Substitutions in a helical minibinder against the RelE toxin

RelE is the toxin component of a bacterial toxin–antitoxin addiction module. The site examined here lay mainly on its helices, with contributions from a strand and nearby loops, and combined basic side chains with aromatic and aliphatic ones. The binder was a 93-residue miniprotein with three helices. All structures and binding outcomes described here were computed, and none was measured.

Target sequence: MVEKRLLWSGTSKADLKAFPADARRVAGYQLWLVQLGRNPDDWKPLPTVGIGVKEIRIHTGREHRVIYIASFGEGIYVLHAFEKKTRKTSKPDLELAGSRLREVIRRHRAREAERR

Starting binder sequence: MSDFEEDVEVIRRAFEKLEKVVEEFEKGKEEFSREELRRLYEEYVRYLGIAAGELYLFMPDEPESPEDRKLLRELRKKYEEFKKKWEEYLEEF

Modelled complex:
């Protein structure tokens, strides 16, 4: 078995490491499942951010989210990690994930053009 | 307890669970149904993933203490041994 590589956009790794210890450990396990080609235990698609974008939902007494995309051959991009402080997903969090995805796509296209 | 010491304890408990699963699998694999083998496999995946998260996402790669650096290397080596054994079990499915 070969785990897919985790690739971190912006501050996403630092943000995930700053989760409370229980949420951090759940996030790590769920991302490991994704590295094996499985879905997390509790997730939803985020098509408003982009096709193939998914949100890991983490419940430890507080609510945390990890937004990722696994559609690229080089690995899994972790786009954003944050605490959900209200019932509604924060528009800034979705916009940040979208901005990071656009940069991932731009860099991926540049690498594809160089190989051709 | 420091974050490092807490992470080490989580890893050690996960390794204890992995050892128990290996023992159970080896004792009964000729007699287990495919469903029973799948349950043991999923339990193995759970504890392997807990250890992987602590070892590779959250613990520092270079702890300052020589003792902690040696311990981290030993824990990662043991993890890789469990991962290799898990890959062998995958062939049973």
């Amino acid at each position: 078995m070969v785990e897919k590589r985790l690739l971190w956009s912006g501050t996403s790794k630092a943000d995930l490491k700053a989760f409370p210890a229980d949420a951090r450990r759940v996030a790590g396990y769920q991302l490991w499942l994704v590295q094996l080609g499985r879905n997390p235990d509790d997730w939803k698609p985020l098509p408003t951010v982009g096709i193939g974008v998914k949100e890991i939902r983490i419940h430890t007494g507080r609510e945390h989210r990890v937004i990722y995309i696994a559609s690229f051959g080089e690995g899994i991009y972790v786009l954003h990690a944050f605490e959900k402080k209200t019932r509604k997903t924060s528009k800034p969090d979705l916009e940040l994930a979208g901005s990071r995805l656009r940069e991932v796509i731009r860099r991926h296209r540049a690498r594809e053009a160089e190989r051709r | 307890m420091s974050d490092f010491e807490e992470d080490v304890e989580v890893i050690r408990r996960a390794f204890e669970k992995l050892e128990k699963v290996v023992e159970e699998f080896e004792k009964g694999k000729e007699e287990f149904s495919r469903e029973e083998l799948r349950r043991l496999y999923e339990e193995y995946v759970r504890y392997l993933g807990i250890a992987a998260g602590e070892l590779y996402l959250f613990m520092p790669d270079e702890p300052e203490s020589p003792e902690d650096r040696k311990l981290l290397r030993e824990l990662r080596k043991k993890y890789e041994e469990f991962k290799k054994k898990w890959e062998e079990y995958l062939e049973e499915f």

In the starting model, the binder's first helix offered acidic residues to target Arg24 and Arg25. Its second helix ran past target Trp32 and Gly28 toward Leu16, and its third met the target's N-terminus. Each step made one or more substitutions in the reference, meaning the best design so far, and was compared with it.

The W86D variant was built from the starting design and was predicted to be the weaker binder. Binder Trp86, in the third helix, had rested against target Met1 and Leu36. With aspartate there, the binder could not be placed reliably, so the new contacts were unknown. A small charged group was probably a poor replacement for an indole against these nonpolar residues. The reference was unchanged.

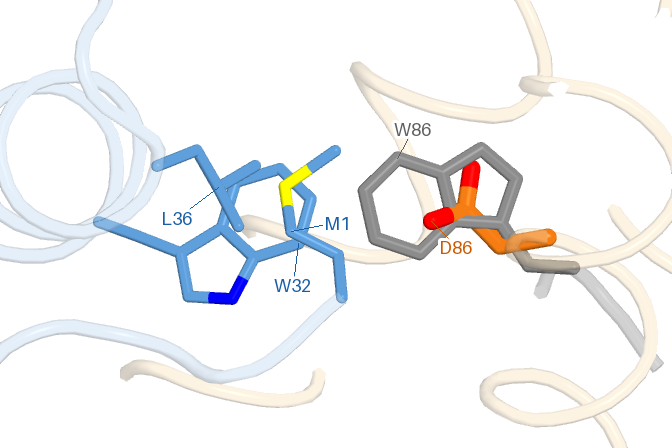
The W86D substitution near target Met1, Trp32 and Leu36, with the old side chain in gray, the new one in orange and target residues in blue. In every panel, a dashed line is a polar contact in that particular model; the text counts only contacts that most of the models share.

Within the binder's second helix, A52N greatly increased predicted affinity. Both alanine and asparagine lay against target Trp32, and binder Leu90 gained a contact with target Met1. The amide may have fitted the space beside the indole better than a methyl group, although the contacts alone did not account for so large a gain. This variant became the reference.

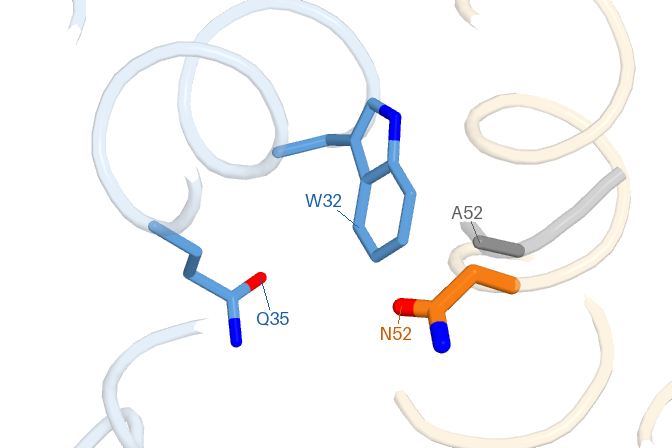
The A52N substitution beside target Trp32 and Gln35.

Binding was next evaluated for L57V+E87N+F93V, which hurt it in the model. Binder residue 57, in the second helix, shifted from target Leu6 to Trp8. Asn87 formed a hydrogen bond to the backbone of target Met1, which glutamate had only grazed, while residue 93 made no lasting target contact in either form. These changes did not identify a cause, and none was retained.

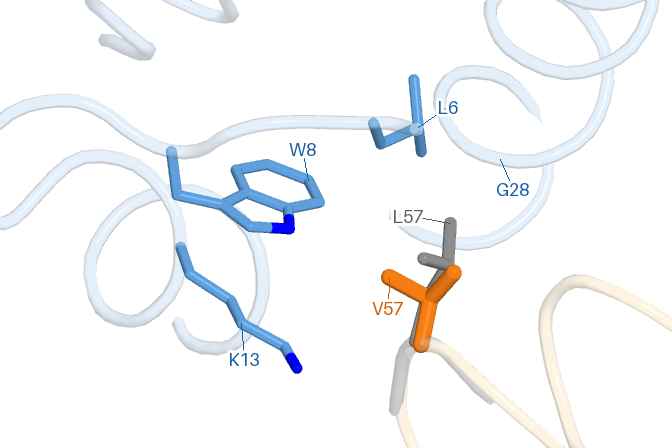
The L57V substitution near target Leu6, Trp8 and Gly28.

The predicted affinity of the E6V+V45L+F58A variant decreased. Binder Val6 could not form the salt bridge that glutamate had made with target Arg25, and Leu45 kept the contacts of valine. Binder Phe58, at the end of the second helix, had covered target Leu16, Arg24 and Gly28, whereas alanine met only Arg24, adding a backbone hydrogen bond. Binder Asp7 also lost its pairing with that arginine. Either the charge pairs or the nonpolar contact could have mattered, and the variant was set aside.

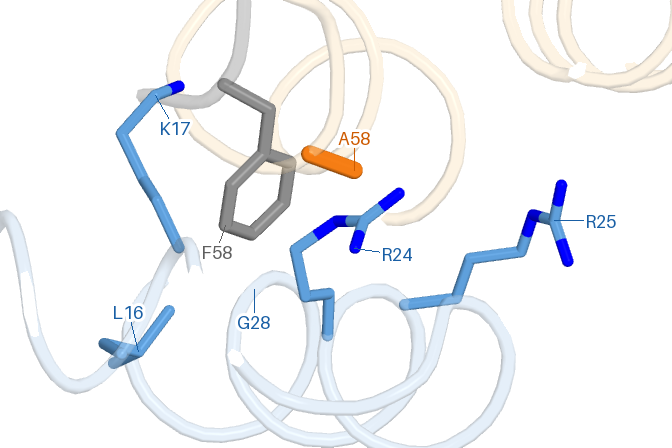
The F58A substitution near target Leu16, Arg24 and Gly28.

With V10A+Y41F+F58Y, modelled affinity worsened sharply. Binder residues 10 and 41 had been marginal to the interface and remained marginal or detached. Tyr58 lay against target Leu16, Lys17 and Arg24 and hydrogen-bonded to the backbone of Arg24 and Gly28. Its hydroxyl may have been awkward to accommodate against the helix, but the other substitutions could equally have disturbed the binder itself. The reference stood.

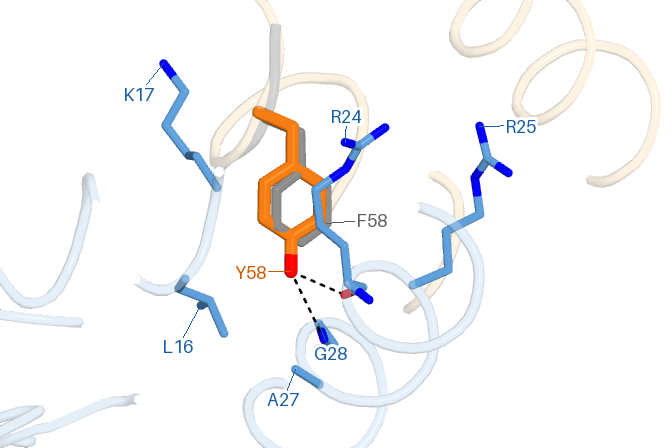
The F58Y substitution near target Leu16, Lys17, Arg24 and Gly28.

The grip of the V45L+F58A variant was predicted to loosen. Binder Leu45 added a contact with target Met1, while Ala58 gave up Leu16 and Gly28 and settled against Arg24 and Arg25. Because binder Glu6 was intact this time, its replacement was not needed for a decline. The pair was not carried forward.

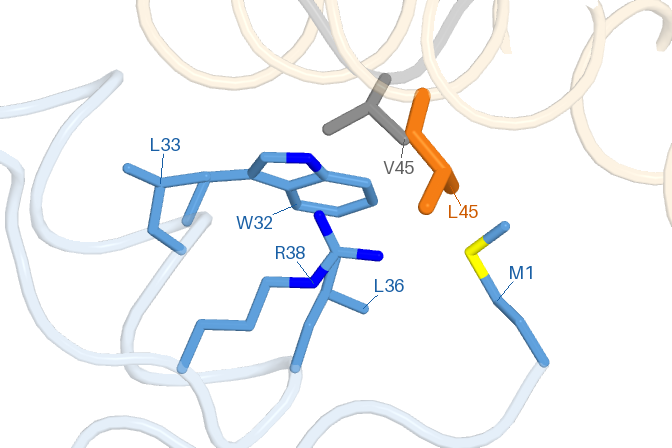
The V45L substitution near target Met1, Trp32 and Leu36.

The E6D+E54I+L90M variant, built from the same reference, was the stronger binder in the prediction. Binder Asp6 and Ile54 both gave up salt bridges to target Arg25, and the isoleucine packed against that residue instead. Met90 left target Met1, while binder Asp3 gained a salt bridge to Arg24. An arginine has a hydrocarbon stem that can suit a nonpolar neighbour, although this step could not apportion the credit. All three substitutions entered the reference.

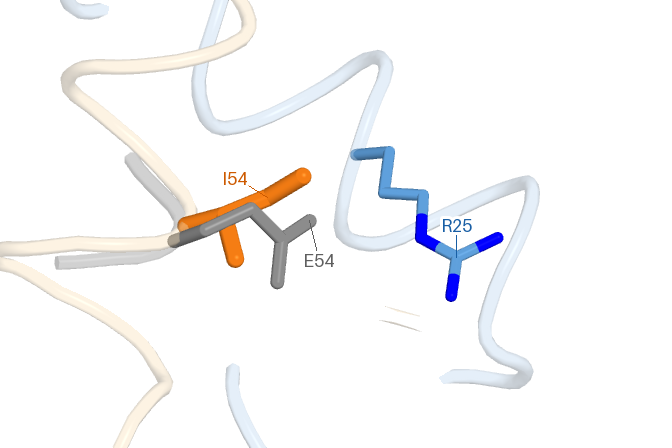
The E54I substitution beside target Arg25.

The L48T+F58M change greatly decreased computed affinity. Binder Thr48 still touched target Trp32 and added a hydrogen bond, but offered less nonpolar surface than leucine. Met58 moved from the target's Leu16, Lys17 and Gly28 toward Ala21 and Arg25, and binder Ile54 lost its hold on Arg25. The flexible methionine may have displaced it, though Thr48 could also have contributed. Neither substitution was kept.

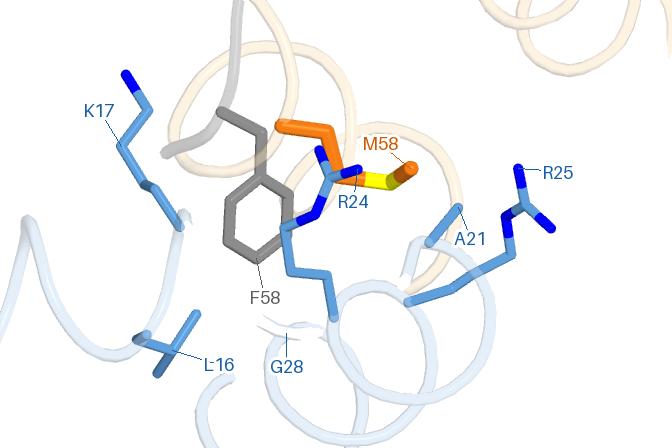
The F58M substitution near target Leu16, Ala21, Arg24 and Arg25.

When N52I was evaluated alone, it hurt predicted binding. Isoleucine at this binder position lay against target Trp32, as asparagine and alanine had done. Since asparagine outperformed both a smaller and a branched nonpolar residue, its shape or polarity probably mattered, although no specific bond explained the preference. Asn52 remained.

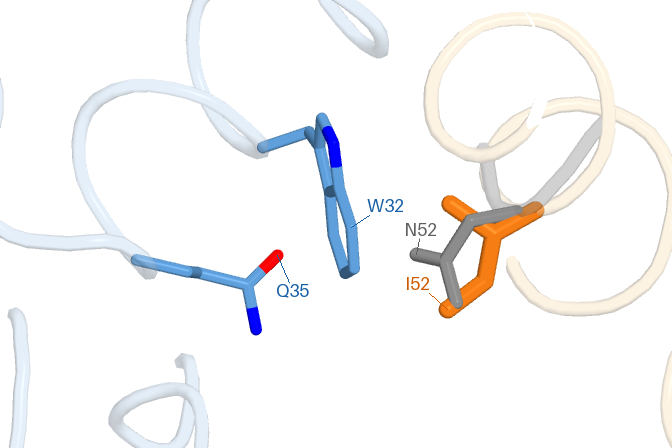
The N52I substitution beside target Trp32 and Gln35.

The expected affinity of the L57Y+F58Y variant fell steeply. Binder Tyr57 added target Trp8 to its contact with Leu6, and Tyr58 extended to Trp8 and Leu31, while binder Asp3 lost its salt bridge to Arg24. Adjacent bulky rings may have crowded this end of the helix despite reaching more of the target. Both were discarded.

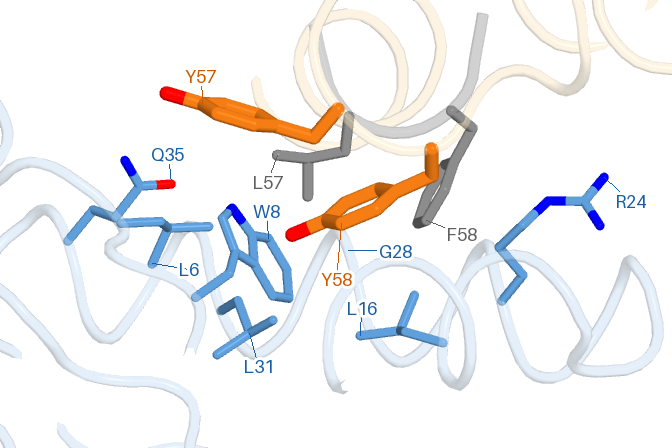
The F58Y+L57Y substitutions near target Leu6, Trp8, Leu16 and Leu31.

For F58Q+Y79Q, predicted affinity worsened considerably. Binder Gln58 hydrogen-bonded to the backbone of target Arg25 but abandoned Leu16, Lys17 and Gly28, and the pairing of binder Asp3 with Arg24 again disappeared. Residue 79, in the third helix, lost a faint contact with target Trp32. A polar amide may have suited the surface around residue 58 poorly, but the two effects were not separated. The reference was retained.

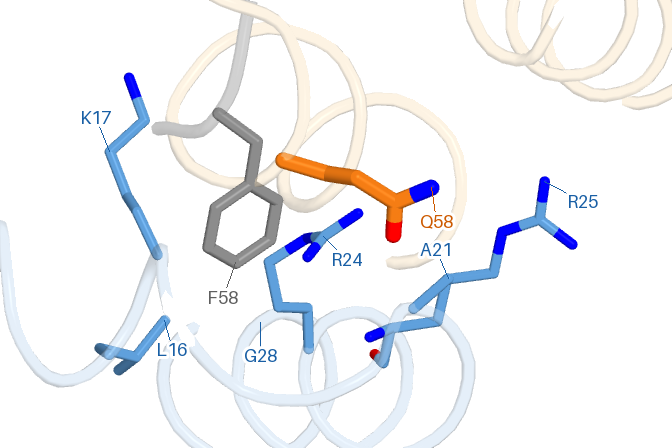
The F58Q substitution near target Leu16, Arg24 and Arg25.

The modelled grip of the D7G+K83H variant neither tightened nor loosened appreciably. Binder Gly7 lost the salt bridge to target Arg25, and His83 replaced the salt bridge to target Glu3 with a hydrogen bond and packing. These charge pairs therefore appeared dispensable, unless opposing effects had cancelled. The variant was not adopted.

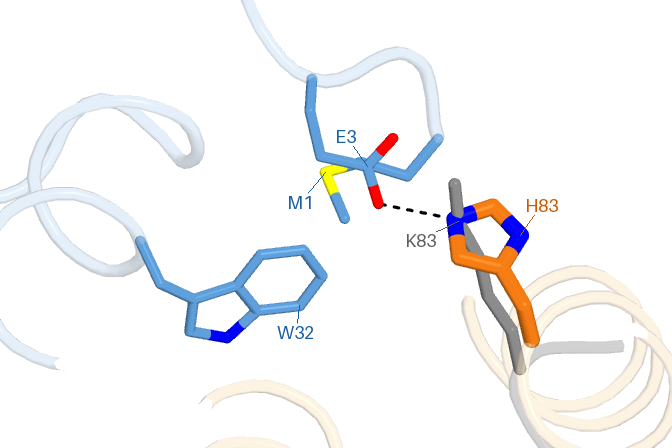
The K83H substitution near target Met1, Glu3 and Trp32.

The F58A+M90F variant was built from the reference and emerged as the stronger predicted binder. Binder Ala58 lay against target Arg24 and Arg25, with a backbone hydrogen bond to Arg24. Binder Leu57 took over the contact with target Leu16, Ile50 reached Tyr29, and Asp3 reached Ala21. Residue 90 had no persistent target contact before or after. F58A had earlier appeared in variants that fared worse, so any benefit probably depended on context, perhaps on Ile54, and Phe90 might instead have helped within the binder. Both substitutions joined the reference.

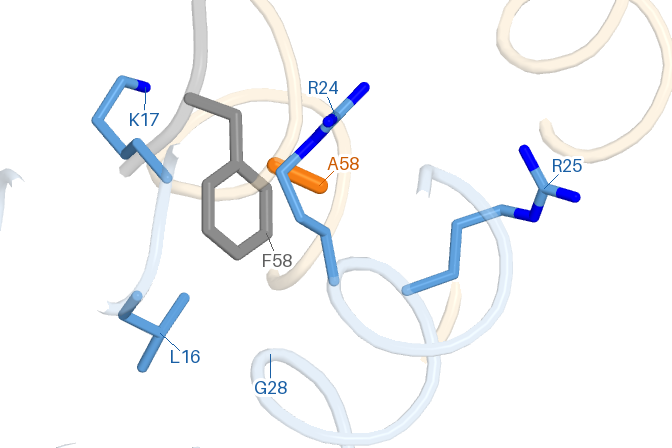
The F58A substitution near target Leu16, Arg24 and Arg25.

The V45L+E87N change left computed affinity essentially unaltered. Binder Leu45 packed against target Trp32 in place of a backbone hydrogen bond, and Asn87 bonded to the backbone of target Met1, while binder Trp86 lost contact with Trp32. The gains and losses may have balanced, and the reference stayed as it was.

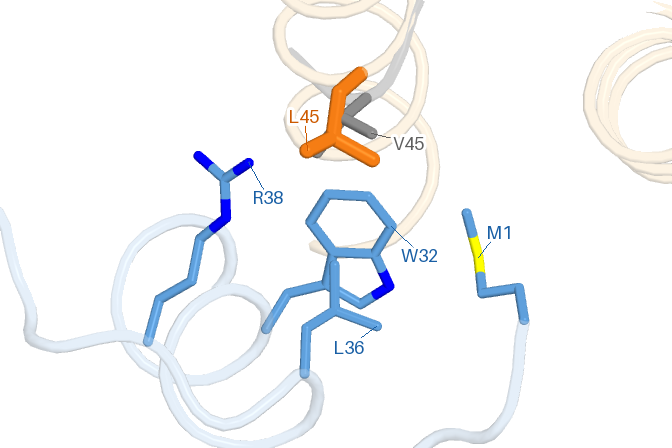
The V45L substitution near target Met1, Trp32 and Leu36.

Evaluated by itself, L57V neither helped nor hurt predicted binding. Binder Val57 preserved the packing against target Trp8 and Leu16 and the backbone hydrogen bond to Lys17, and also touched Gly28. Either aliphatic residue thus seemed adequate in this setting, and leucine was kept.

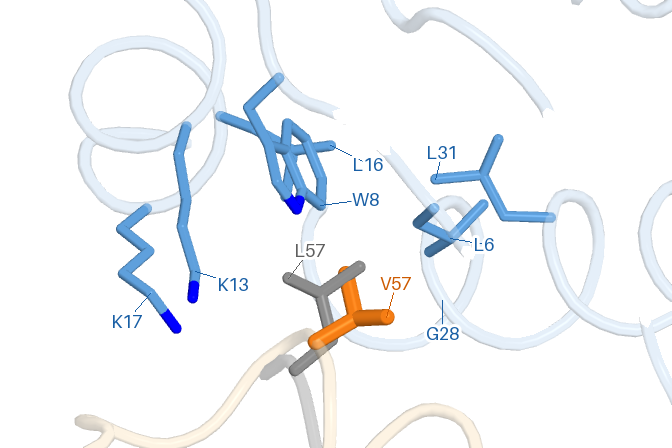
The L57V substitution near target Trp8, Leu16, Lys17 and Gly28.

The predicted affinity of the R46H variant was maintained. Binder Arg46, in the second helix, had scarcely reached target Tyr29, whereas histidine packed against it and formed a hydrogen bond. The added contact brought no evident benefit and the substitution was not taken up.

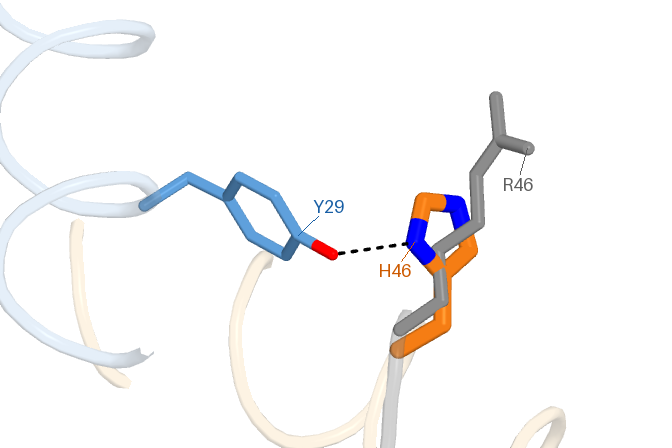
The R46H substitution beside target Tyr29.

With S2T, modelled affinity held steady. Neither side chain, in the binder's N-terminal loop, engaged the target consistently. The salt bridge between binder Asp3 and target Arg24 lapsed, suggesting that it was not essential. Serine was retained.

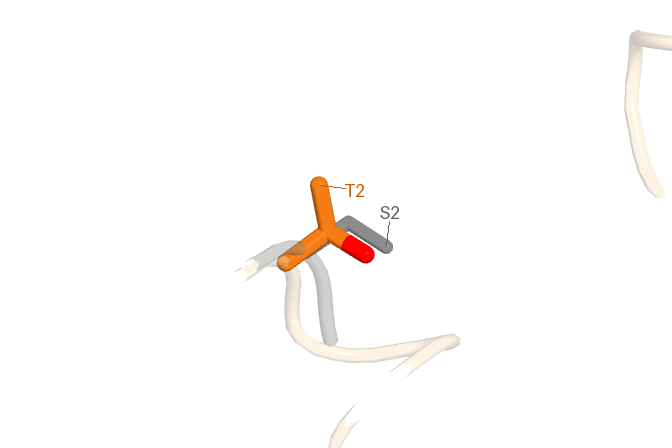
The S2T substitution, with no target residue close enough to be drawn.

The grip of the I54E variant was predicted to loosen greatly. Binder Glu54 recovered its salt bridge to target Arg25 and still packed against it, but binder Asp3 lost its contacts with Ala21 and Arg24. This reversal isolated position 54 and supported a nonpolar residue there, perhaps because burying a carboxylate cost more than the charge pair returned. Ile54 stayed.

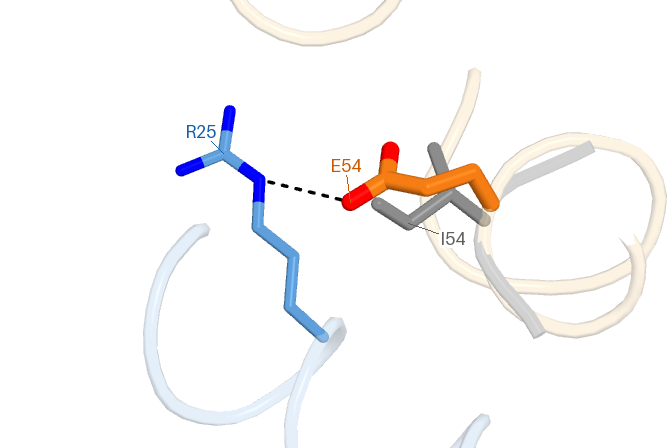
The I54E substitution beside target Arg25.

The G53Y variant, made from the reference, was predicted to be a much weaker binder. Binder Gly53 had lightly touched target Gly28 and Tyr29, and with tyrosine no dependable binding arrangement was found. Glycine probably allowed the helices to approach too closely to leave room for a ring. The substitution was rejected.

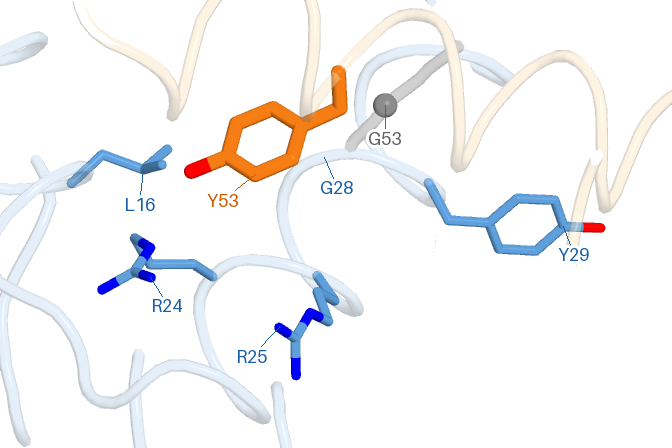
The G53Y substitution near target Gly28 and Tyr29.

The best design overall was therefore the reference established by F58A+M90F, which differed from the start by E6D+A52N+E54I+F58A+L90F. It was predicted to bind far better than the starting design, with a confidently modelled interface.

Final binder sequence: MSDFEDDVEVIRRAFEKLEKVVEEFEKGKEEFSREELRRLYEEYVRYLGIANGILYLAMPDEPESPEDRKLLRELRKKYEEFKKKWEEYFEEF

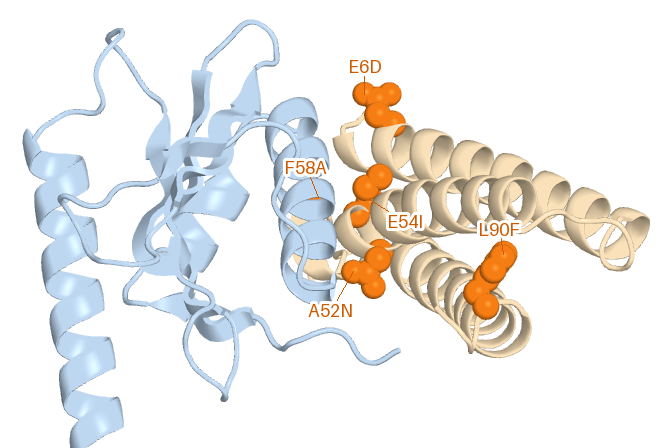
The whole final complex, with the target in pale blue, the binder in pale orange and side chains that differ from the start as orange spheres.

Taken together, the predictions favored a binder whose second helix fitted closely along the target from Arg24 to Trp32. The best-supported preferences were asparagine at binder position 52 against Trp32, isoleucine over glutamate at 54 against Arg25, glycine over a bulky ring at 53, and tryptophan over aspartate at 86 against Met1 and Leu36. Leucine or valine served at 57, facing target Trp8 and Leu16, and the best design kept Leu48 on Trp32. At 58, alanine was favored only alongside Ile54 and Phe90, while tyrosine, methionine and glutamine appeared solely in combinations that fared much worse. Salt bridges from binder positions 3, 7 and 83 seemed negotiable. The models thus argued against crowding the helix contact, placing acids at 54 or 86, or adding hydrogen bonds at the expense of a close fit.